# Substitutions in an antibody Fv against a bacterial cupin domain-containing protein

The binder covers a histidine-rich surface of strands and loops on this cupin domain-containing protein, where hydrophobic patches lie between lysines and glutamates. All structures and effects on binding come from computational prediction, not from measurement.

Target: MDKNAHSLIARPLAQASHLIGLCAPSQVRVLGPHEKLDPASDWIIGIKPFSDGASLHDGHWERHPVGDEVLCLLDGEVRVLLRPQRRGEEAPVLELSAGQMLVVPRGCWHRLEAVQPGRLMFITPARGSEHEKVQP

Starting Fv: VH: DVKLVESGGGLVKPGGSLKLSCAASGFKFSQYFMSWVRQTPEKRLEWVAIIAPDGDDAYYSDSVKGRFTISRDNAKNTLYLQMSSLKSEDTAMYYCTREGPFSFFYEVLEYWGQGTSVTVSS VL: DIQMTQSPASLSASVGETVTITCRASGNVDKDLAWYQQKQGKSPQLLVYNAKLLEDGVPSRFSGSGSGTQYSLKINSLQPEDFGSYYCQHSYMVPYTFGGGTKLEIK

Binder residues are labelled HC (heavy chain) or LC (light chain), and unlabelled residues are the target's. Numbering is sequential along each chain. Each mutant is built on and compared with the reference, the best design so far.

## 1. HC Asp57→Phe / LC Lys52→Arg

HC Asp57 in CDR-H2 hydrogen-bonds to His18, while LC Lys52 in CDR-L2 grazes His131. Should this pair be adopted, the target is predicted to be held about equally tightly. The phenylalanine lies against Ser17, Gly32 and Pro33, and the arginine bonds to the His131 backbone, perhaps offsetting the lost His18 bond.

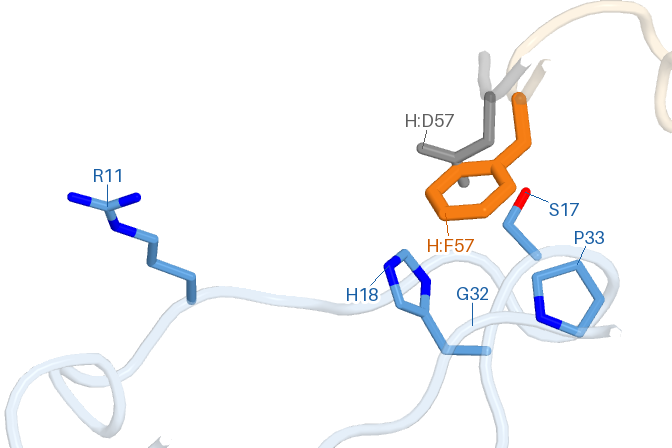
HC Asp57→Phe near Ser17, His18, Gly32 and Pro33, with the old side chain gray, the new one orange and target residues blue. The close-ups each come from a single predicted structure, whose polar contacts are dashed; the text counts only contacts that most of the models share.

## 2. HC Gln31→Leu / HC Pro53→Leu

HC Gln31 in CDR-H1 hydrogen-bonds to Ser51, and HC Pro53 in CDR-H2 brushes Ala16 and Ser17. For this pair, predicted binding is higher, and the mutant becomes the reference. HC Leu31 covers Pro49, Phe50 and Ser51, and HC Leu53 also reaches Pro49. Burying this largely nonpolar patch probably outweighs an exposed hydrogen bond, though neither leucine can be credited alone.

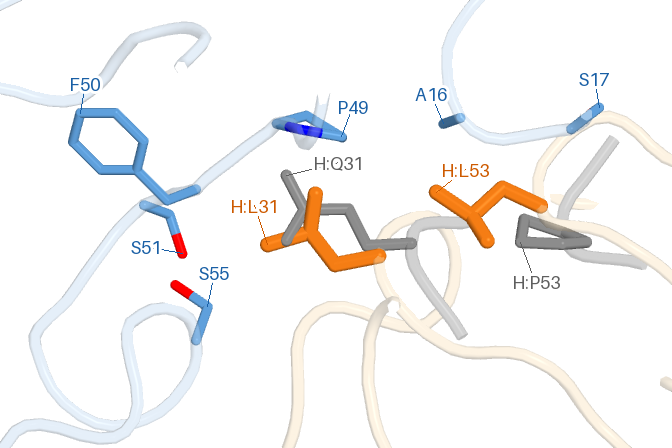
HC Gln31→Leu / HC Pro53→Leu near Pro49, Phe50 and Ser51.

## 3. HC Asp56→Ile / HC Glu107→Phe

HC Asp56 in CDR-H2 skims Ala14, and HC Glu107 in CDR-H3 forms a salt bridge with Lys36. Computed for this mutant: essentially unaltered binding. Neither new side chain finds a lasting contact. The bridge appears dispensable, possibly because LC Asp32 also pairs with Lys36.

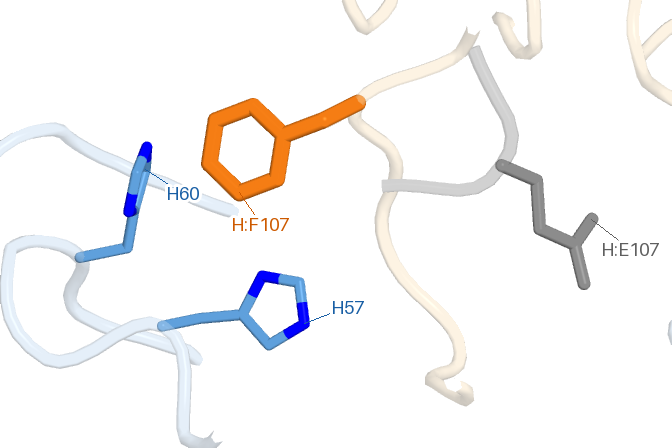
HC Glu107→Phe with His57 and His60, the old binder superposed on the new pose.

## 4. LC Glu55→Tyr / LC Asp56→Gly

In CDR-L2, LC Glu55 lies at the edge of Lys133, and LC Asp56 forms a salt bridge with it. Computationally, this mutant binds unfavorably compared with the reference. Both replacements merely graze the lysine. Removing both nearby negative charges is a plausible cause, although CDR-H3 contacts also shift.

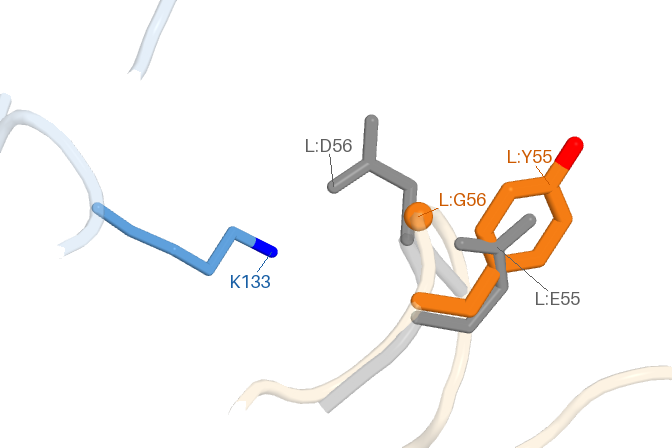
LC Glu55→Tyr / LC Asp56→Gly beside Lys133.

## 5. HC Tyr106→Arg / LC Leu53→Arg

HC Tyr106 in CDR-H3 rests against His57 and His60, and LC Leu53 in CDR-L2 against His131. Predicted binding strength seems far lower than for the reference. HC Arg106 hardly reaches its histidines. LC Arg53 bonds to the His131 backbone, but the bond from LC Asn50 to His131 disappears. Two added positive charges may sit poorly among these histidines and near Lys133.

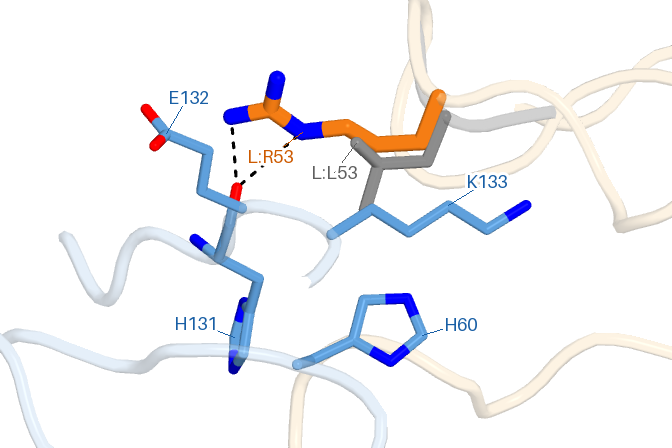
LC Leu53→Arg near His60, His131, Glu132 and Lys133.

## 6. HC Tyr106→Lys / LC Tyr96→Gln

HC Tyr106 contacts His57 and His60, while LC Tyr96 in CDR-L3 hydrogen-bonds to His34. Following these substitutions, the binder is expected to bind about as tightly as the reference. The lysine retains His57, and the glutamine touches His34 without the bond. A positive charge at HC 106 thus seems tolerable, suggesting that mutant 5 suffers from arginine specifically or from its LC substitution.

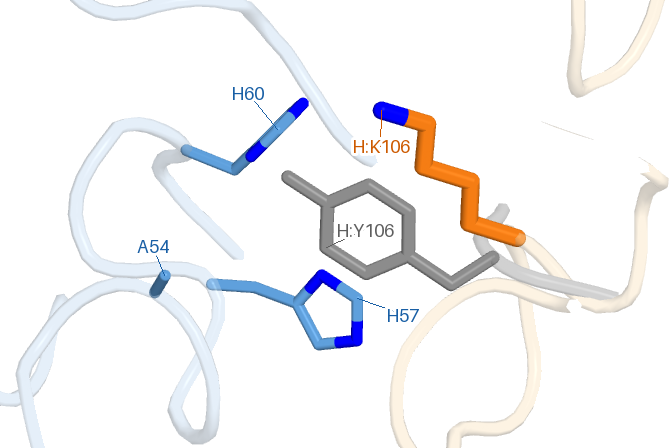
HC Tyr106→Lys near Ala54, His57 and His60.

## 7. HC Phe33→Tyr / HC Leu53→Thr

HC Phe33 in CDR-H1 sits against Pro33, and HC Leu53 against Pro49. Should both changes be adopted, the modelled hold on the target weakens. The tyrosine keeps Pro33, but the shorter threonine leaves Pro49 and only brushes Ala16 and Ser17. Lost nonpolar contact is the likely cause, though the added tyrosine hydroxyl could contribute.

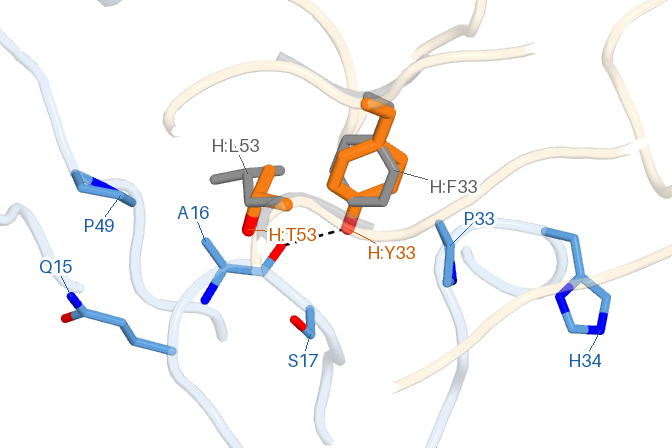
HC Phe33→Tyr / HC Leu53→Thr near Ala16, Ser17, Pro33 and Pro49.

## 8. HC Ile50→Gln / HC Asp57→Thr

In CDR-H2, HC Ile50 contacts His34, while HC Asp57 only skims Ser17 and His18 in this reference. For this pair, computed binding is steady. Both new residues touch the target lightly, and HC Asp54 gains a hydrogen bond to Ser17. Other neighbors of His34 may make the isoleucine expendable.

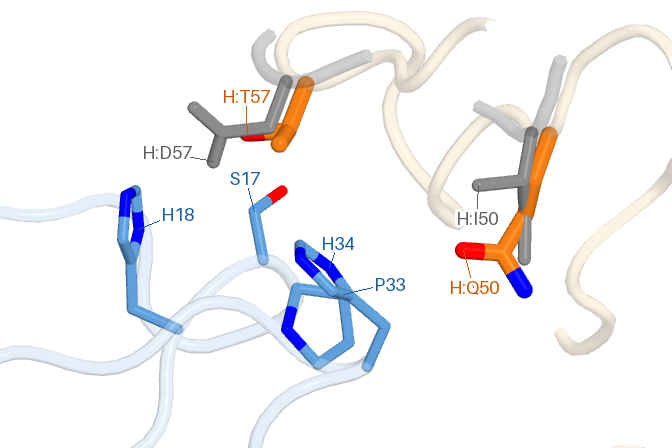
HC Ile50→Gln / HC Asp57→Thr near Ser17, His18, Pro33 and His34.

## 9. HC Phe104→Asn / HC Tyr106→Ile

In CDR-H3, HC Phe104 nestles against Lys36, Ile44 and Thr124, and HC Tyr106 against His57 and His60. Computed for this mutant: little change in binding. The asparagine hydrogen-bonds to His57 and, through its backbone, to His131, which the isoleucine also touches. New polar contacts may compensate for the lost aromatic ones.

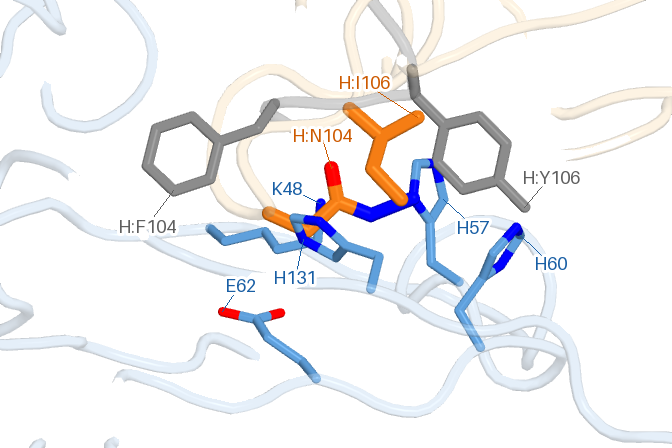
HC Phe104→Asn / HC Tyr106→Ile near His57, His60 and His131, the old binder superposed on the new pose.

## 10. LC Tyr92→Trp / LC Val94→Tyr

In CDR-L3, LC Tyr92 touches Leu37 and LC Val94 touches His34. Computationally, this mutant binds comparably to the reference. Each larger side chain keeps the same partner, so the extra bulk probably buries little additional surface.

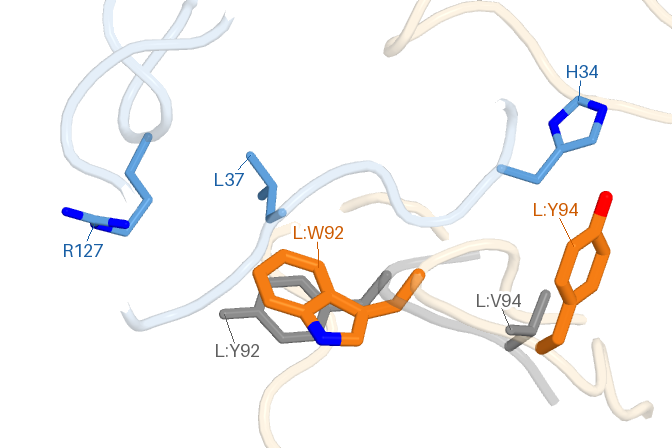
LC Tyr92→Trp / LC Val94→Tyr near His34, Leu37 and Arg127.

## 11. HC Asp57→Val / HC Phe105→Tyr

HC Asp57 grazes Ser17 and His18, while HC Phe105 in CDR-H3 lies among His57, His60 and His131. Predicted binding strength seems level with the reference. The valine meets Ser17, and the tyrosine keeps only His131, apparently finding no partner for its hydroxyl.

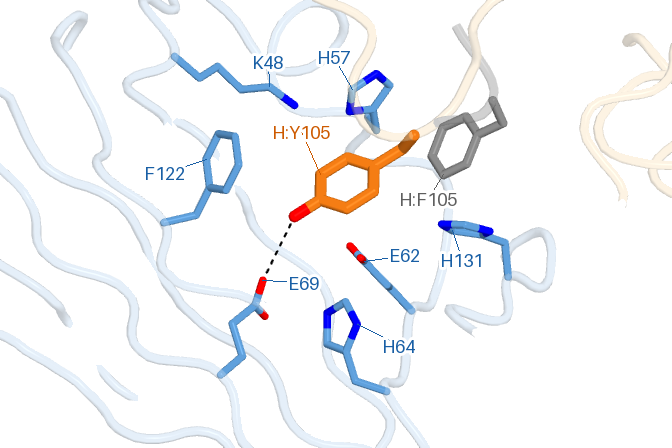
HC Phe105→Tyr near His57, Glu62, Glu69 and His131, the old binder superposed on the new pose.

## 12. HC Phe105→Val / LC Tyr92→Leu

HC Phe105 contacts His57, His60 and His131, and LC Tyr92 contacts Leu37. Following these substitutions, the binder is expected to hold the target about as tightly. The valine retains His131 and the leucine Leu37, so neither position seems to need a ring in this reference.

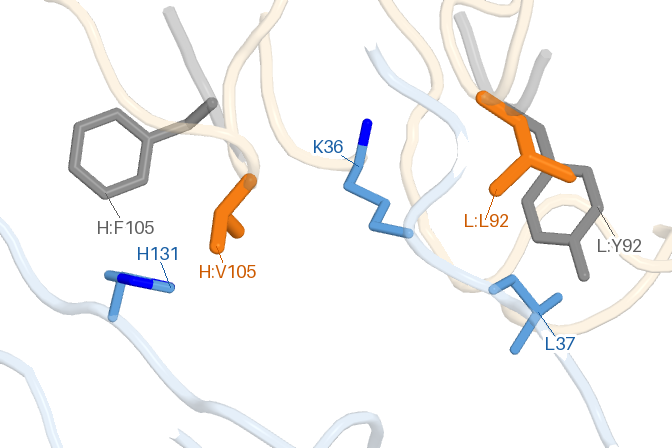
HC Phe105→Val / LC Tyr92→Leu near Lys36, Leu37 and His131, the old binder superposed on the new pose.

## 13. HC Phe104→Asn / HC Phe105→Tyr

HC Phe104 occupies the Lys36, Ile44 and Thr124 patch, while HC Phe105 faces His57, His60 and His131. Should these changes be adopted together, the target is predicted to be held more tightly, and this mutant becomes the reference.

The loop rearranges. HC Asn104 hydrogen-bonds to His57 and Glu69. HC Tyr105 takes over the vacated patch, also touching Phe122 and bonding to the Pro125 backbone, while HC Phe102 moves to His60 and His131. Neither substitution gives a predicted gain with its other partner in mutants 9 and 11, which suggests cooperation: the asparagine adds polar contacts and frees a site for the tyrosine.

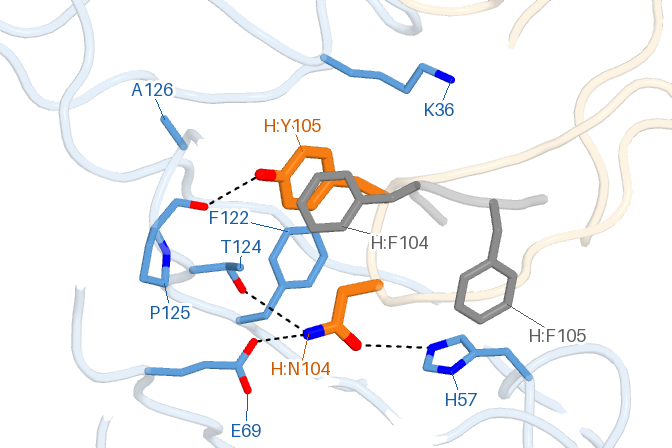
HC Phe104→Asn / HC Phe105→Tyr near Lys36, His57, Glu69, Phe122, Thr124 and Pro125, the old binder superposed on the new pose.

## 14. HC Phe33→Asp / HC Phe102→Val

HC Phe33 rests on Pro33, and HC Phe102 in CDR-H3 on His60 and His131. For this pair, predicted binding is much lower. The aspartate bonds to His34 instead, and the valine only grazes His57. HC Tyr32 loses Ser55, and the HC Ser103 backbone loses its bond to Lys48. Removing both rings probably costs contact area and unsettles CDR-H3.

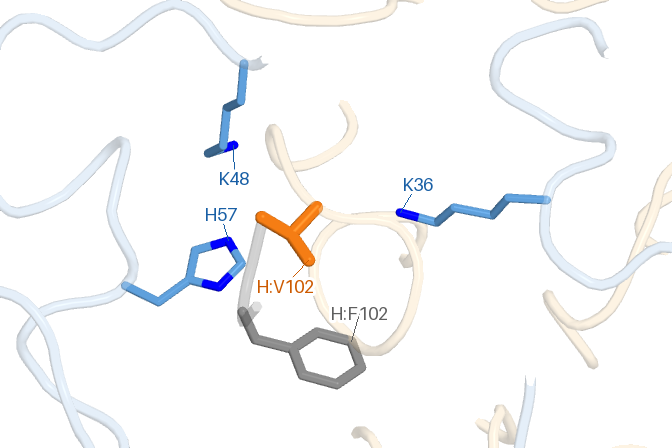
HC Phe102→Val with Lys36, Lys48 and His57, the old binder superposed on the new pose.

## 15. HC Phe102→Val / LC Asp30→Glu

HC Phe102 contacts His60 and His131, while LC Asp30 in CDR-L1 touches Leu37 and bonds to the Gly128 backbone. Computed for this mutant: weaker binding. The valine has no persistent partner, and the glutamate shifts to Arg127. Contacts with Ser55 and Lys48 again disappear, casting suspicion on the shared substitution.

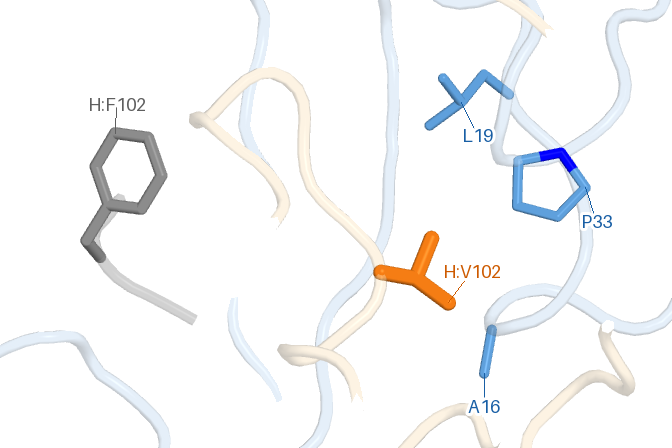
HC Phe102→Val with Ala16, Leu19 and Pro33, the old binder superposed on the new pose.

## 16. HC Phe102→Val / LC Lys52→His

HC Phe102 lies against His60 and His131, and LC Lys52 brushes His131. Computationally, this mutant binds unfavorably compared with the reference. The valine keeps both histidines here, and LC His52 bonds to the His131 backbone, yet the Ser55 and Lys48 contacts are still lost. Although never changed alone, HC Phe102 likely braces the surrounding loop.

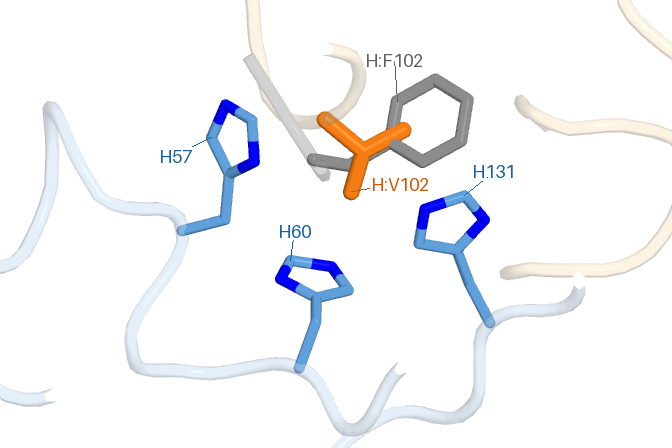
HC Phe102→Val near His57, His60 and His131.

## 17. HC Glu99→Leu / LC Met93→Gly

HC Glu99 in CDR-H3 hydrogen-bonds to His34, which LC Met93 in CDR-L3 skims. Predicted binding strength seems level with the reference. Both replacements touch His34 only lightly, while HC Asp57 gains a bond to Ser17. Again, His34 appears able to spare a partner.

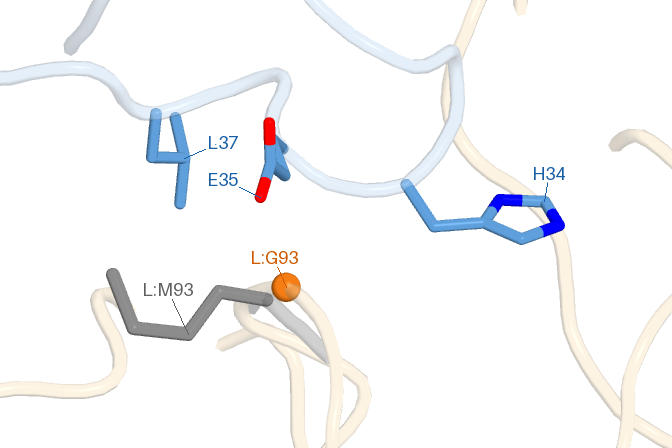
LC Met93→Gly near His34, Glu35 and Leu37.

## What the predictions favor against this target

The best design is mutant 13, carrying HC Gln31→Leu / HC Pro53→Leu / HC Phe104→Asn / HC Phe105→Tyr. Its predicted binding is far better than the starting Fv's, with moderate confidence in the modelled interface.

Final Fv: VH: DVKLVESGGGLVKPGGSLKLSCAASGFKFSLYFMSWVRQTPEKRLEWVAIIALDGDDAYYSDSVKGRFTISRDNAKNTLYLQMSSLKSEDTAMYYCTREGPFSNYYEVLEYWGQGTSVTVSS VL: DIQMTQSPASLSASVGETVTITCRASGNVDKDLAWYQQKQGKSPQLLVYNAKLLEDGVPSRFSGSGSGTQYSLKINSLQPEDFGSYYCQHSYMVPYTFGGGTKLEIK

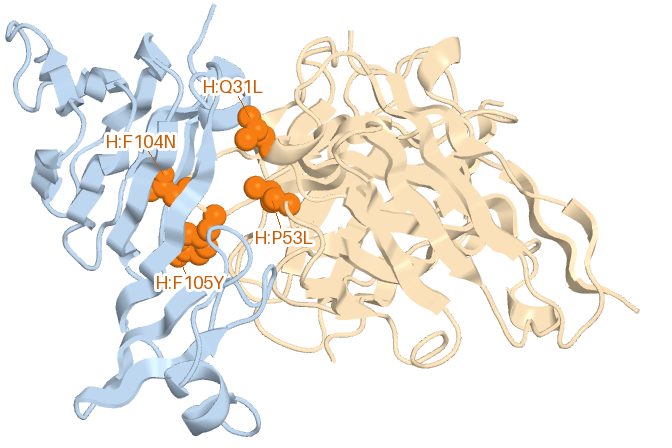
The final complex, with the target pale blue, the binder pale orange and side chains that differ from the start as orange spheres.

The predictions favor nonpolar side chains, here leucines, at HC 31 and HC 53 over the Pro49 and Phe50 patch. In CDR-H3 they favor a combination: a ring at HC 102 against His60 and His131, a small hydrogen-bonding amide at HC 104 for His57 and Glu69, and a tyrosine at HC 105 against Lys36, Ile44, Phe122 and Thr124. Phenylalanine at HC 33 and acidic residues facing Lys133 also appear worth keeping.

HC 57, LC 92 and several partners of His34 tolerate changes without predicted gain. Judging from paired substitutions, the changes to avoid are shrinking HC 102 or HC 53, replacing the HC 33 ring with an acid, removing both charges at LC 55 and LC 56, and placing arginines together at HC 106 and LC 53.